# Reading a minibinder interface, round by round

A tyrosine sits on a strand of our target, a nuclear transport factor 2 family protein, offering a partner both its aromatic ring and its backbone. What should an 80-residue minibinder place against it, and against the helices nearby? Every structure and binding outcome here comes from a computational prediction, and none has been measured in an experiment.

Target sequence: MTEIDLTGIQKIVETATKFLEELKEFAPFGLIFKNGEWIDLATYDDSMDSDKMKSFLIETIVKDFEHETTKFGAVCVNATIKNVGDVIIIYNTSNGKDWYELVYKYEIRGNSVDIIMKNVKY

Starting binder: QLDGESQILTKDGVYLVKNDPEASLKNGVVVLHVKRNGKEYTVAVDAELRVSEDGKLFVKRLTEKLIEEIRQAVKAQAAQ

Predicted structure:
């Protein structure tokens, strides 16, 4: 895991935390590192279908890796896992082919959000 | 709170954003309806946009500079 990868994961977790603090939920979103800059990927779907938005973000990132200037991509989703509870799931890649999954359990406490467990196994 | 919107993070906090595909066709720029603090704004930005084959899914590519442009446009409209 490179410094770029660690920075990207930290940025997307911090962003998701802010969304949860203000909205208590969030639609799937993404993040890439391309040509030396971080680019947010914001989705829209009239149906609010999280699985479709996630898949389209992943496909977008995979296509973006066809250009050799992309070094990191990630998709963040909000989900509830049976027997675990509310989580942030981060699907991440450094090459557009090999994808990894990080799961963060969180709790909402009034106007704040606490990340309780990292890399939750389920 | 999310009703056909997605979200972006700005220096002022979270903005809810919704595409306006009809308005976006006019000048080849992304037109967004932005909600913040119970008010709505219309903002145009020159962002890269990817659209699904069925036309229902959109991805906007927003650099830090473009997010700041959105924030400044909202602030300018809010001041009127």
């Amino acid at each position: 895991m490179t410094e770029i990868d660690l920075t990207g994961i930290q940025k997307i977790v911090e962003t998701a935390t802010k969304f949860l603090e203000e909205l208590k939920e969030f639609a799937p979103f993404g993040l890439i590192f391309k040509n030396g800059e971080w680019i947010d990927l914001a989705t829209y779907d009239d149906s609010m279908d999280s699985d479709k938005m996630k898949s389209f973000l992943i496909e977008t990132i995979v296509k973006d890796f066809e250009h050799e200037t992309t070094k990191f991509g990630a998709v963040c989703v909000n989900a509830t896992i049976k027997n675990v509870g509310d989580v942030i799931i981060i699907y991440n890649t450094s090459n557009g082919k090999d994808w990894y999954e990080l799961v963060y359990k969180y709790e909402i406490r009034g106007n704040s959000v606490d990340i309780i467990m990292k890399n939750v196994k389920y | 709170q999310l009703d056909g919107e997605s979200q972006i993070l700005t220096k002022d906090g979270v903005y809810l954003v919704k595409n306006d595909p009809e308005a976006s066709l006019k000048n080849g720029v992304v037109v967004l309806h932005v909600k913040r603090n119970g008010k709505e704004y219309t903002v145009a930005v020159d962002a890269e946009l990817r659209v699904s084959e069925d036309g229902k899914l959109f991805v906007k590519r927003l650099t830090e500079k473009l997010i700041e442009e959105i924030r400044q446009a909202v602030k300018a409209q809010a001041a009127q």

The binder's sixth strand pairs with the backbone of that tyrosine, Tyr44, and of target Ala42 and Asp40. Its fifth and sixth strands meet the target helix carrying Phe56, while its first two cover the helix carrying Phe19. Every mutation is made in the binder and judged against the working design, the best so far.

## Round 1: S52A

Binder Ser52, in a loop, rests against target Phe56. What happens when S52A removes its hydroxyl?

The calculation strongly disfavors it. Ala52 has no lasting target contact, and binder Arg50 loses Phe56 and its hydrogen bond to target Thr60. Binder Lys18 shifts from target Tyr44 to Asp46, so the serine may help set how the whole binder sits.

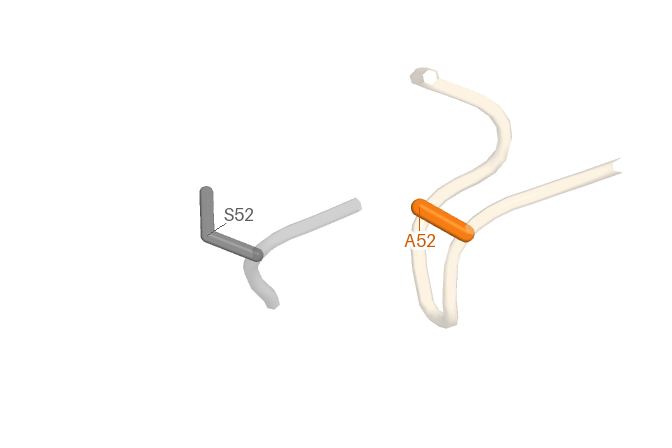
S52A, with the old binder laid onto the new pose, the old side chain gray and the new orange; target residues, blue in other close-ups, are too distant to draw. These views use one predicted model apiece and draw its polar contacts as dashes; some don't hold up in repeat predictions, and the text doesn't count them.

## Round 2: K60A

Binder Lys60, on strand 6, packs against target Ala42 and shares a backbone hydrogen bond with it. How does trimming it with K60A fare?

It is predicted to improve binding and joins the working design. Ala60 keeps the backbone bond and gives up the packing. No new contact explains the gain, though confining a long, charged side chain here may have been costly.

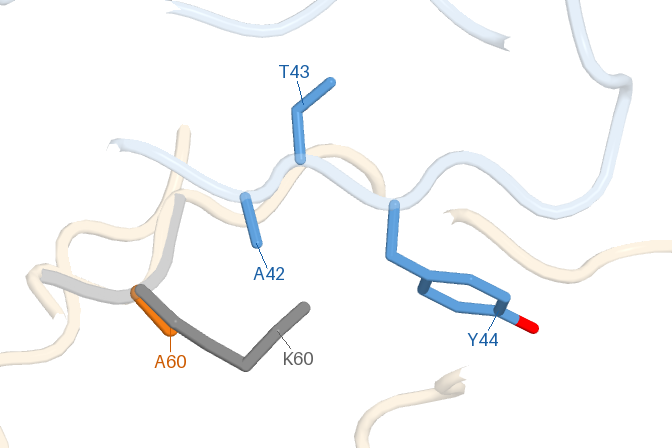
K60A beside target Ala42, Thr43 and Tyr44.

## Round 3: I67F

On the binder's second helix, Ile67 leans on target Asp40. What does an aromatic ring, I67F, do here?

The variant scores far below the working design. Phe67 still meets Asp40, so the contacts leave the drop unexplained. Perhaps the rigid ring fits the available space poorly.

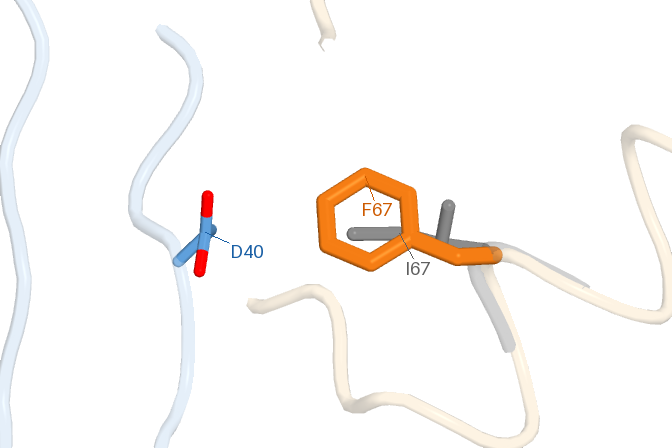
I67F next to target Asp40.

## Round 4: S6I

Binder Ser6, on strand 1, hydrogen-bonds to the backbone of target Thr43. How does the hydrophobic replacement S6I compare?

It is expected to hurt. Ile6 packs against target Ala42, Thr43 and Tyr44, but its side chain cannot form the hydrogen bond. The added packing apparently does not repay taking a partner from a polar backbone group.

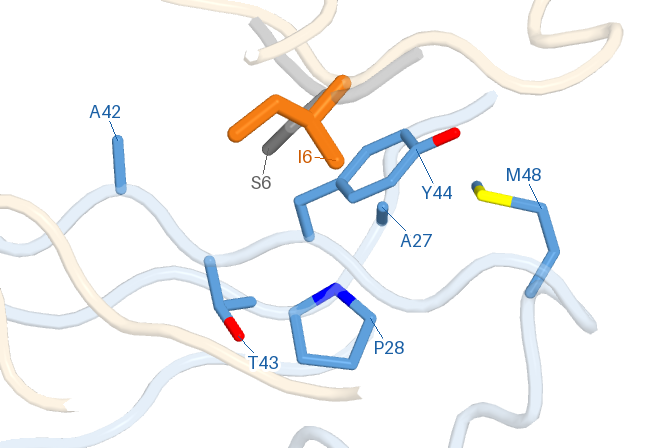
S6I with target residues including Ala42, Thr43 and Tyr44.

## Round 5: R50Y

Binder Arg50, on strand 5, lies against target Phe56 and the like-charged Lys63, with a salt bridge to Glu59 and a hydrogen bond to Thr60. What follows from R50Y?

The prediction hardly moves, and arginine stays. Tyr50 only packs against Thr60. Arginine's polar bonds may be offset by repulsion from Lys63 and the cost of shedding water.

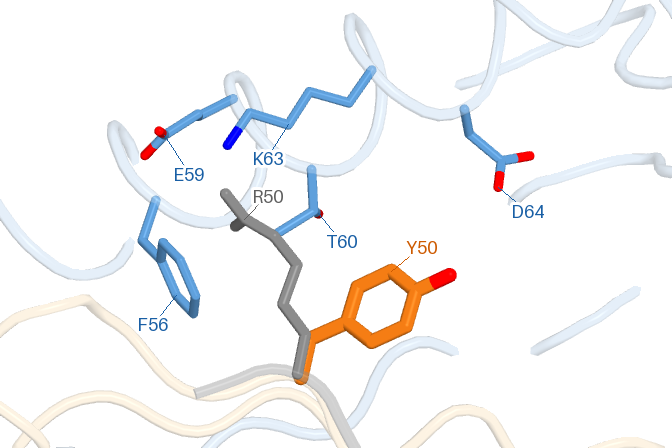
R50Y facing target Phe56, Glu59, Thr60, Lys63 and Asp64.

## Round 6: V14L and I67V

Binder Val14, on strand 2, touches target Phe19, Glu22 and Leu23, and its backbone hydrogen-bonds to Glu22. Suppose V14L lengthens it while I67V shortens the side chain on target Asp40?

The pair is disfavored by the calculation. Leu14 keeps its neighbors but loses the hydrogen bond, binder Arg36 loses its salt bridge to Glu22, and Val67 only grazes Asp40. Either size change could be responsible.

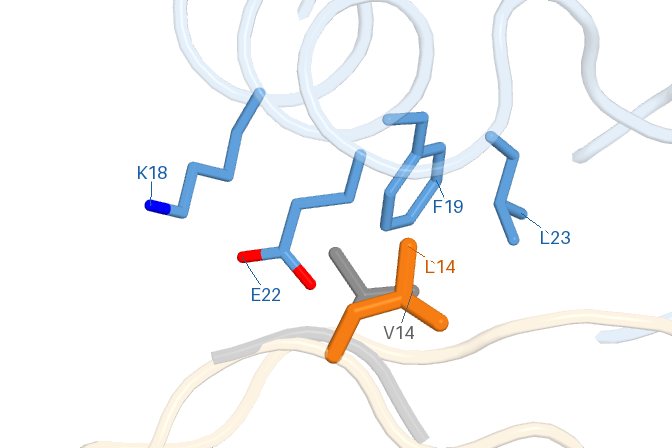
V14L among target Lys18, Phe19, Glu22 and Leu23.

## Round 7: R50K and L57N

Binder Leu57, on strand 6, nestles among target Asp45, Lys52, Met53 and Phe56. What if L57N makes it polar, while R50K replaces the arginine bonded to target Glu59 and Thr60?

The result is about level with the working design, and neither is kept. Lys50 only brushes Phe56 and Thr60. Asn57 leaves Lys52 and Met53 but keeps Phe56 and hydrogen-bonds to Asp45, which may compensate.

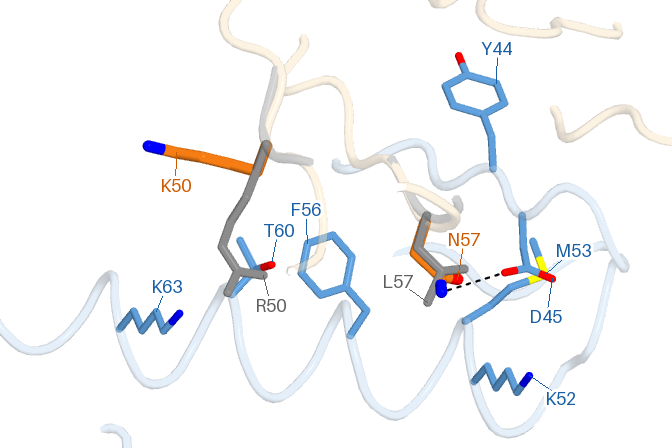
L57N and R50K with target residues including Asp45, Phe56 and Thr60.

## Round 8: V59W and A60I

On strand 6, binder Val59 touches target Leu41, Phe56 and Leu57, and binder Ala60 pairs with target Ala42. What comes of enlarging both, with V59W and A60I?

Together they are predicted to impair binding. Ile60 keeps the backbone bond. Trp59 leaves target Leu57, reaches Thr43 and hydrogen-bonds to Thr60, while binder Arg50 loses its polar bonds. Crowding is plausible, though neither mutation can be singled out.

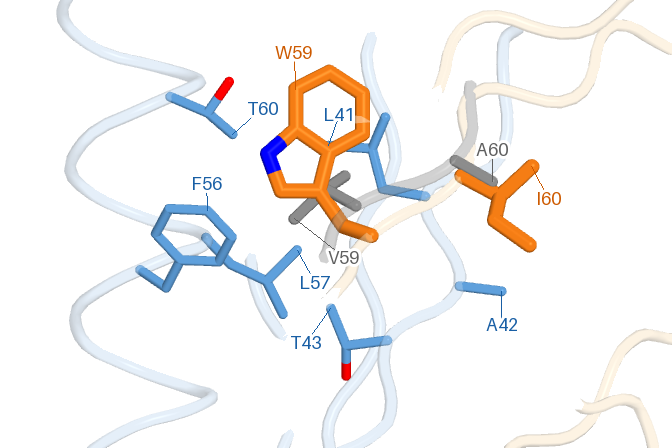
V59W and A60I with target residues including Leu41, Ala42, Phe56 and Thr60.

## Round 9: E5Y and N19I

Binder Glu5, in a loop, skims target Ala27 and Met48, and binder Asn19, on strand 2, now scarcely reaches target Tyr44. Where do E5Y and N19I take us?

The calculation favors the pair, and both enter the working design. Tyr5 only skims Ala27, but Ile19 and binder Pro21 settle against Tyr44, and binder Lys56 gains a backbone bond with target Asp46. Covering the ring with nonpolar groups is a likely reason, although the two mutations are not tested separately.

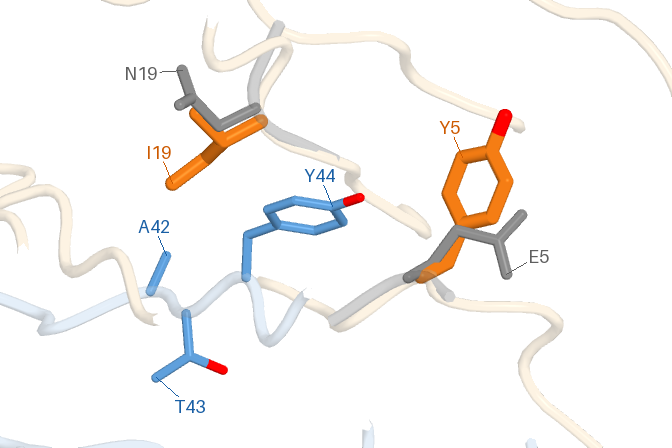
N19I and E5Y, with target Ala42, Thr43 and Tyr44.

## Round 10: R61L

Binder Arg61, on strand 6, touches target Leu41 and forms a salt bridge with Asp64, close to the target's positive Lys34. What does removing its charge with R61L do?

Predicted binding is much the same, so the mutation is not adopted. Leu61 packs against target Ile39 and Leu41, and binder Arg50 loses its polar bonds. New packing and relief from repulsion may balance the losses.

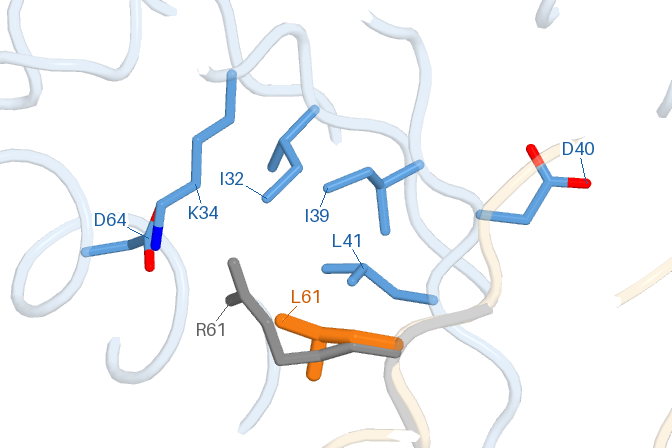
R61L with target residues including Lys34, Ile39, Leu41 and Asp64.

## Round 11: Q7I and F58M

Binder Gln7, on strand 1, lies among target Phe19, Leu23, Phe26 and Ala27, hydrogen-bonding to the Ala27 backbone. Binder Phe58, on strand 6, pairs with and rests on target Tyr44. How do Q7I and F58M fare?

They score below the working design. Met58 preserves both Tyr44 interactions, whereas Ile7 touches only target Lys18 and Phe19, and binder Leu9 and Val14 lose Phe19. Suspicion falls on the missing glutamine, without proof.

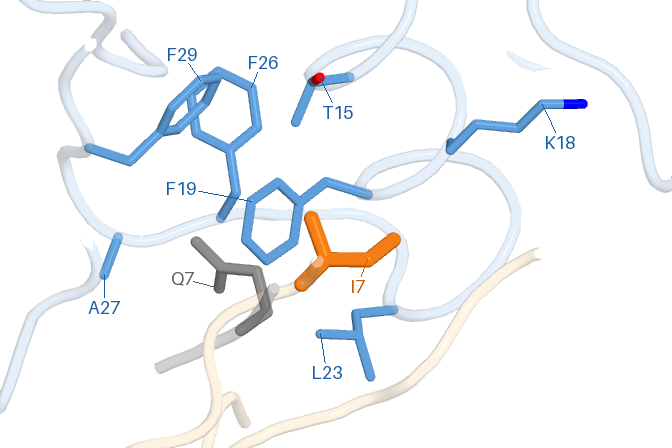
Q7I with target residues including Lys18, Phe19 and Ala27.

## Round 12: I8F and L9H

On strand 1, binder Ile8 grazes target Phe19 and Ala42, while binder Leu9 covers target Thr15, Lys18 and Phe19. What should we expect from I8F and L9H?

The calculation has no clear preference, and the working design stands. Phe8 grazes Phe19, His9 retains only Thr15, and binder Leu62 picks up target Ala42. Leucine's wider coverage at position 9 seems dispensable in this combination.

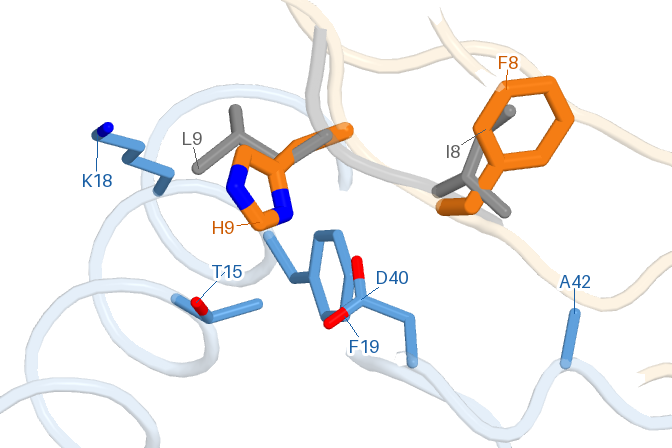
L9H and I8F with target residues including Thr15, Lys18 and Phe19.

## Round 13: V59W and T63R

Binder Thr63, in a loop, lightly contacts target Glu37, Trp38 and Ile39. What if T63R accompanies V59W, which replaces the valine on target Leu41, Phe56 and Leu57?

This is expected to hurt badly. Arg63 gains a salt bridge to Glu37 and packs against Ile39, and Trp59 adds target Thr43 and Thr60, while binder Arg50 again loses its polar bonds. That loss was tolerated in round 10, so tryptophan's bulk is a likelier cause, though Arg63 may contribute.

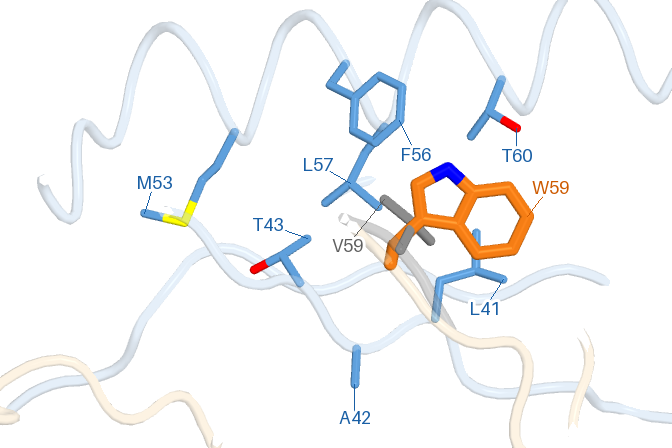
V59W with target residues including Leu41, Phe56, Leu57 and Thr60.

## Round 14: I19P

Binder Ile19 rests on target Tyr44. How does proline, through I19P, compare at this strand position?

It scores about the same, and isoleucine remains. Pro19 still covers Tyr44, and the backbone of binder Phe58 gains a bond to target Thr43, although the contacts of binder Pro21 and Lys56 lapse. A nonpolar surface against the ring may be what matters.

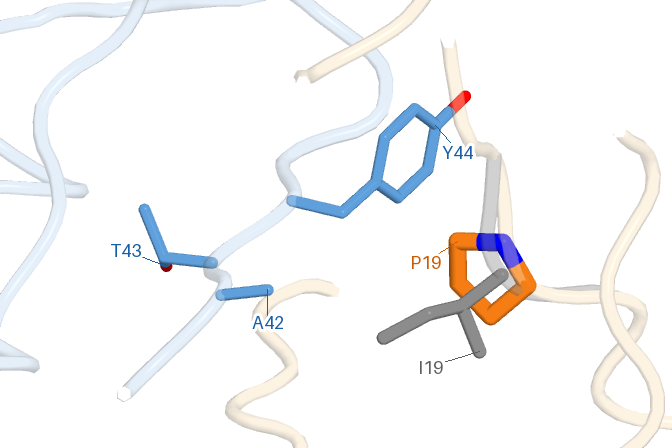
I19P beside target Ala42, Thr43 and Tyr44.

## Round 15: V59A

Return to binder Val59, set against target Leu41, Phe56 and Leu57. What happens when V59A shrinks it?

Little change is predicted, and valine is retained. Ala59 touches only Phe56, and binder Lys56 loses its backbone bond to target Asp46. Filling this space completely appears unnecessary.

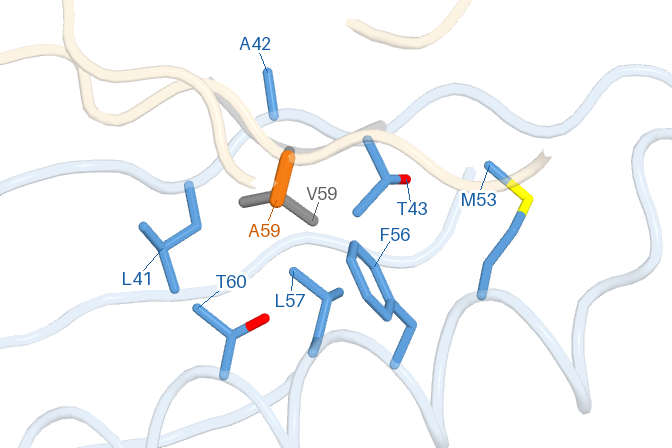
V59A with target residues including Leu41, Phe56 and Leu57.

## Round 16: G13H and R50H

Binder Gly13, in a loop, just reaches target Glu22, while binder Arg50 bonds to target Glu59 and Thr60. What do two histidines, G13H and R50H, bring?

The outcome is roughly a tie, and neither is carried forward. His13 finds no stable partner, His50 touches only Thr60, and binder Val14 loses its bond to Glu22. Once more, arginine's many contacts seem to add little overall.

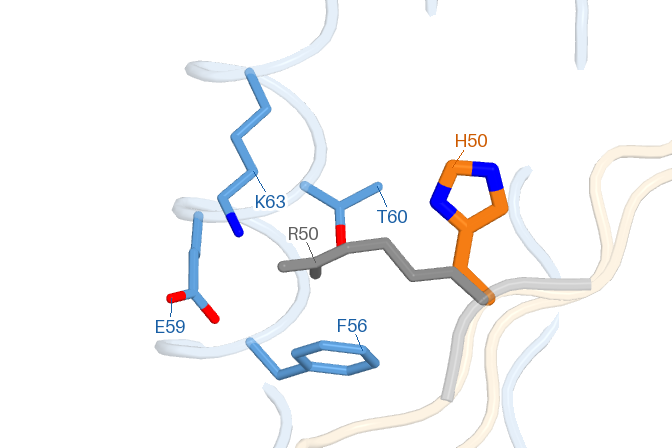
R50H facing target Phe56, Glu59, Thr60 and Lys63.

## Round 17: Q1K and Q7F

The binder's terminal Gln1 brushes target Glu25, and its Gln7 hydrogen-bonds to the backbone of target Ala27 amid nonpolar side chains. How are Q1K and Q7F received?

The calculation disfavors them. Lys1 remains peripheral. Phe7 keeps glutamine's neighbors and adds Glu25 but loses the hydrogen bond, while binder Leu2 and Leu9 slip off target Phe26 and Phe19, respectively. Read with round 11, this suggests that the amide matters, though neither round isolates it.

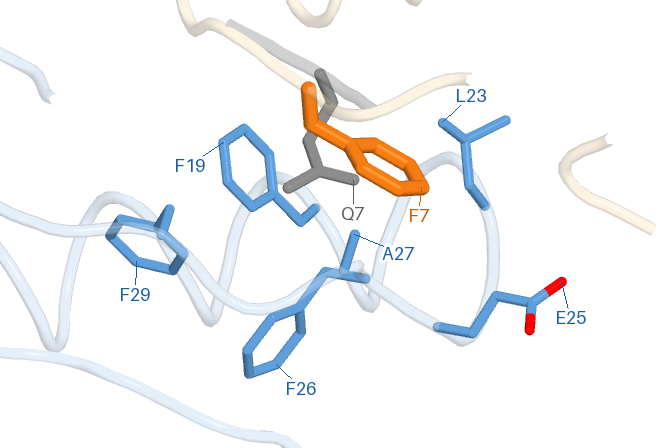
Q7F with target residues including Phe19, Leu23, Phe26 and Ala27.

## What the target asks of a binder

The best design carries E5Y, N19I and K60A, and it scores far above the start, with a confidently predicted interface.

Final binder: QLDGYSQILTKDGVYLVKIDPEASLKNGVVVLHVKRNGKEYTVAVDAELRVSEDGKLFVARLTEKLIEEIRQAVKAQAAQ

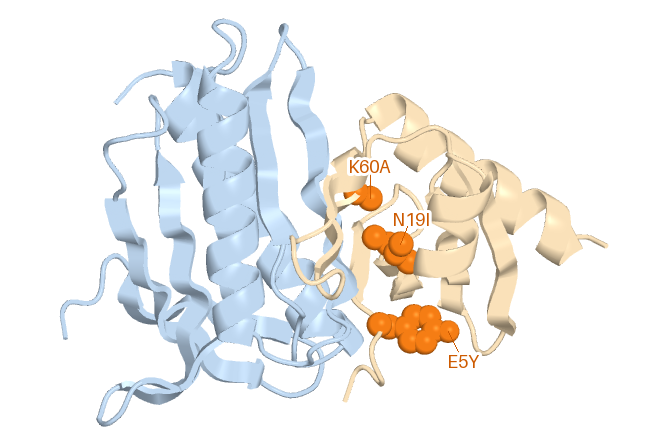
The final complex, with the target pale blue, the binder pale orange and side chains that differ from the start as orange spheres.

The predictions favor a binder whose residues 58, 60 and 62 pair with the backbone of target Tyr44, Ala42 and Asp40, with alanine preferred over lysine at 60. They also appear to favor a nonpolar residue at binder position 19, isoleucine or proline, against Tyr44, although Tyr5 may share the credit.

On the binder, they favor keeping Ser6 and probably Gln7, whose side chains bond to the target backbone, along with Ser52 beside target Phe56 and Ile67 beside target Asp40. Valine is the safer choice at binder position 14, valine or alanine serves at 59, and positions 50 and 61 tolerate the replacements tried.

The changes to avoid, by these predictions, are alanine at 52, phenylalanine at 67, probably tryptophan at 59, and hydrophobic side chains at 6 or 7 that give up a hydrogen bond to the target's backbone.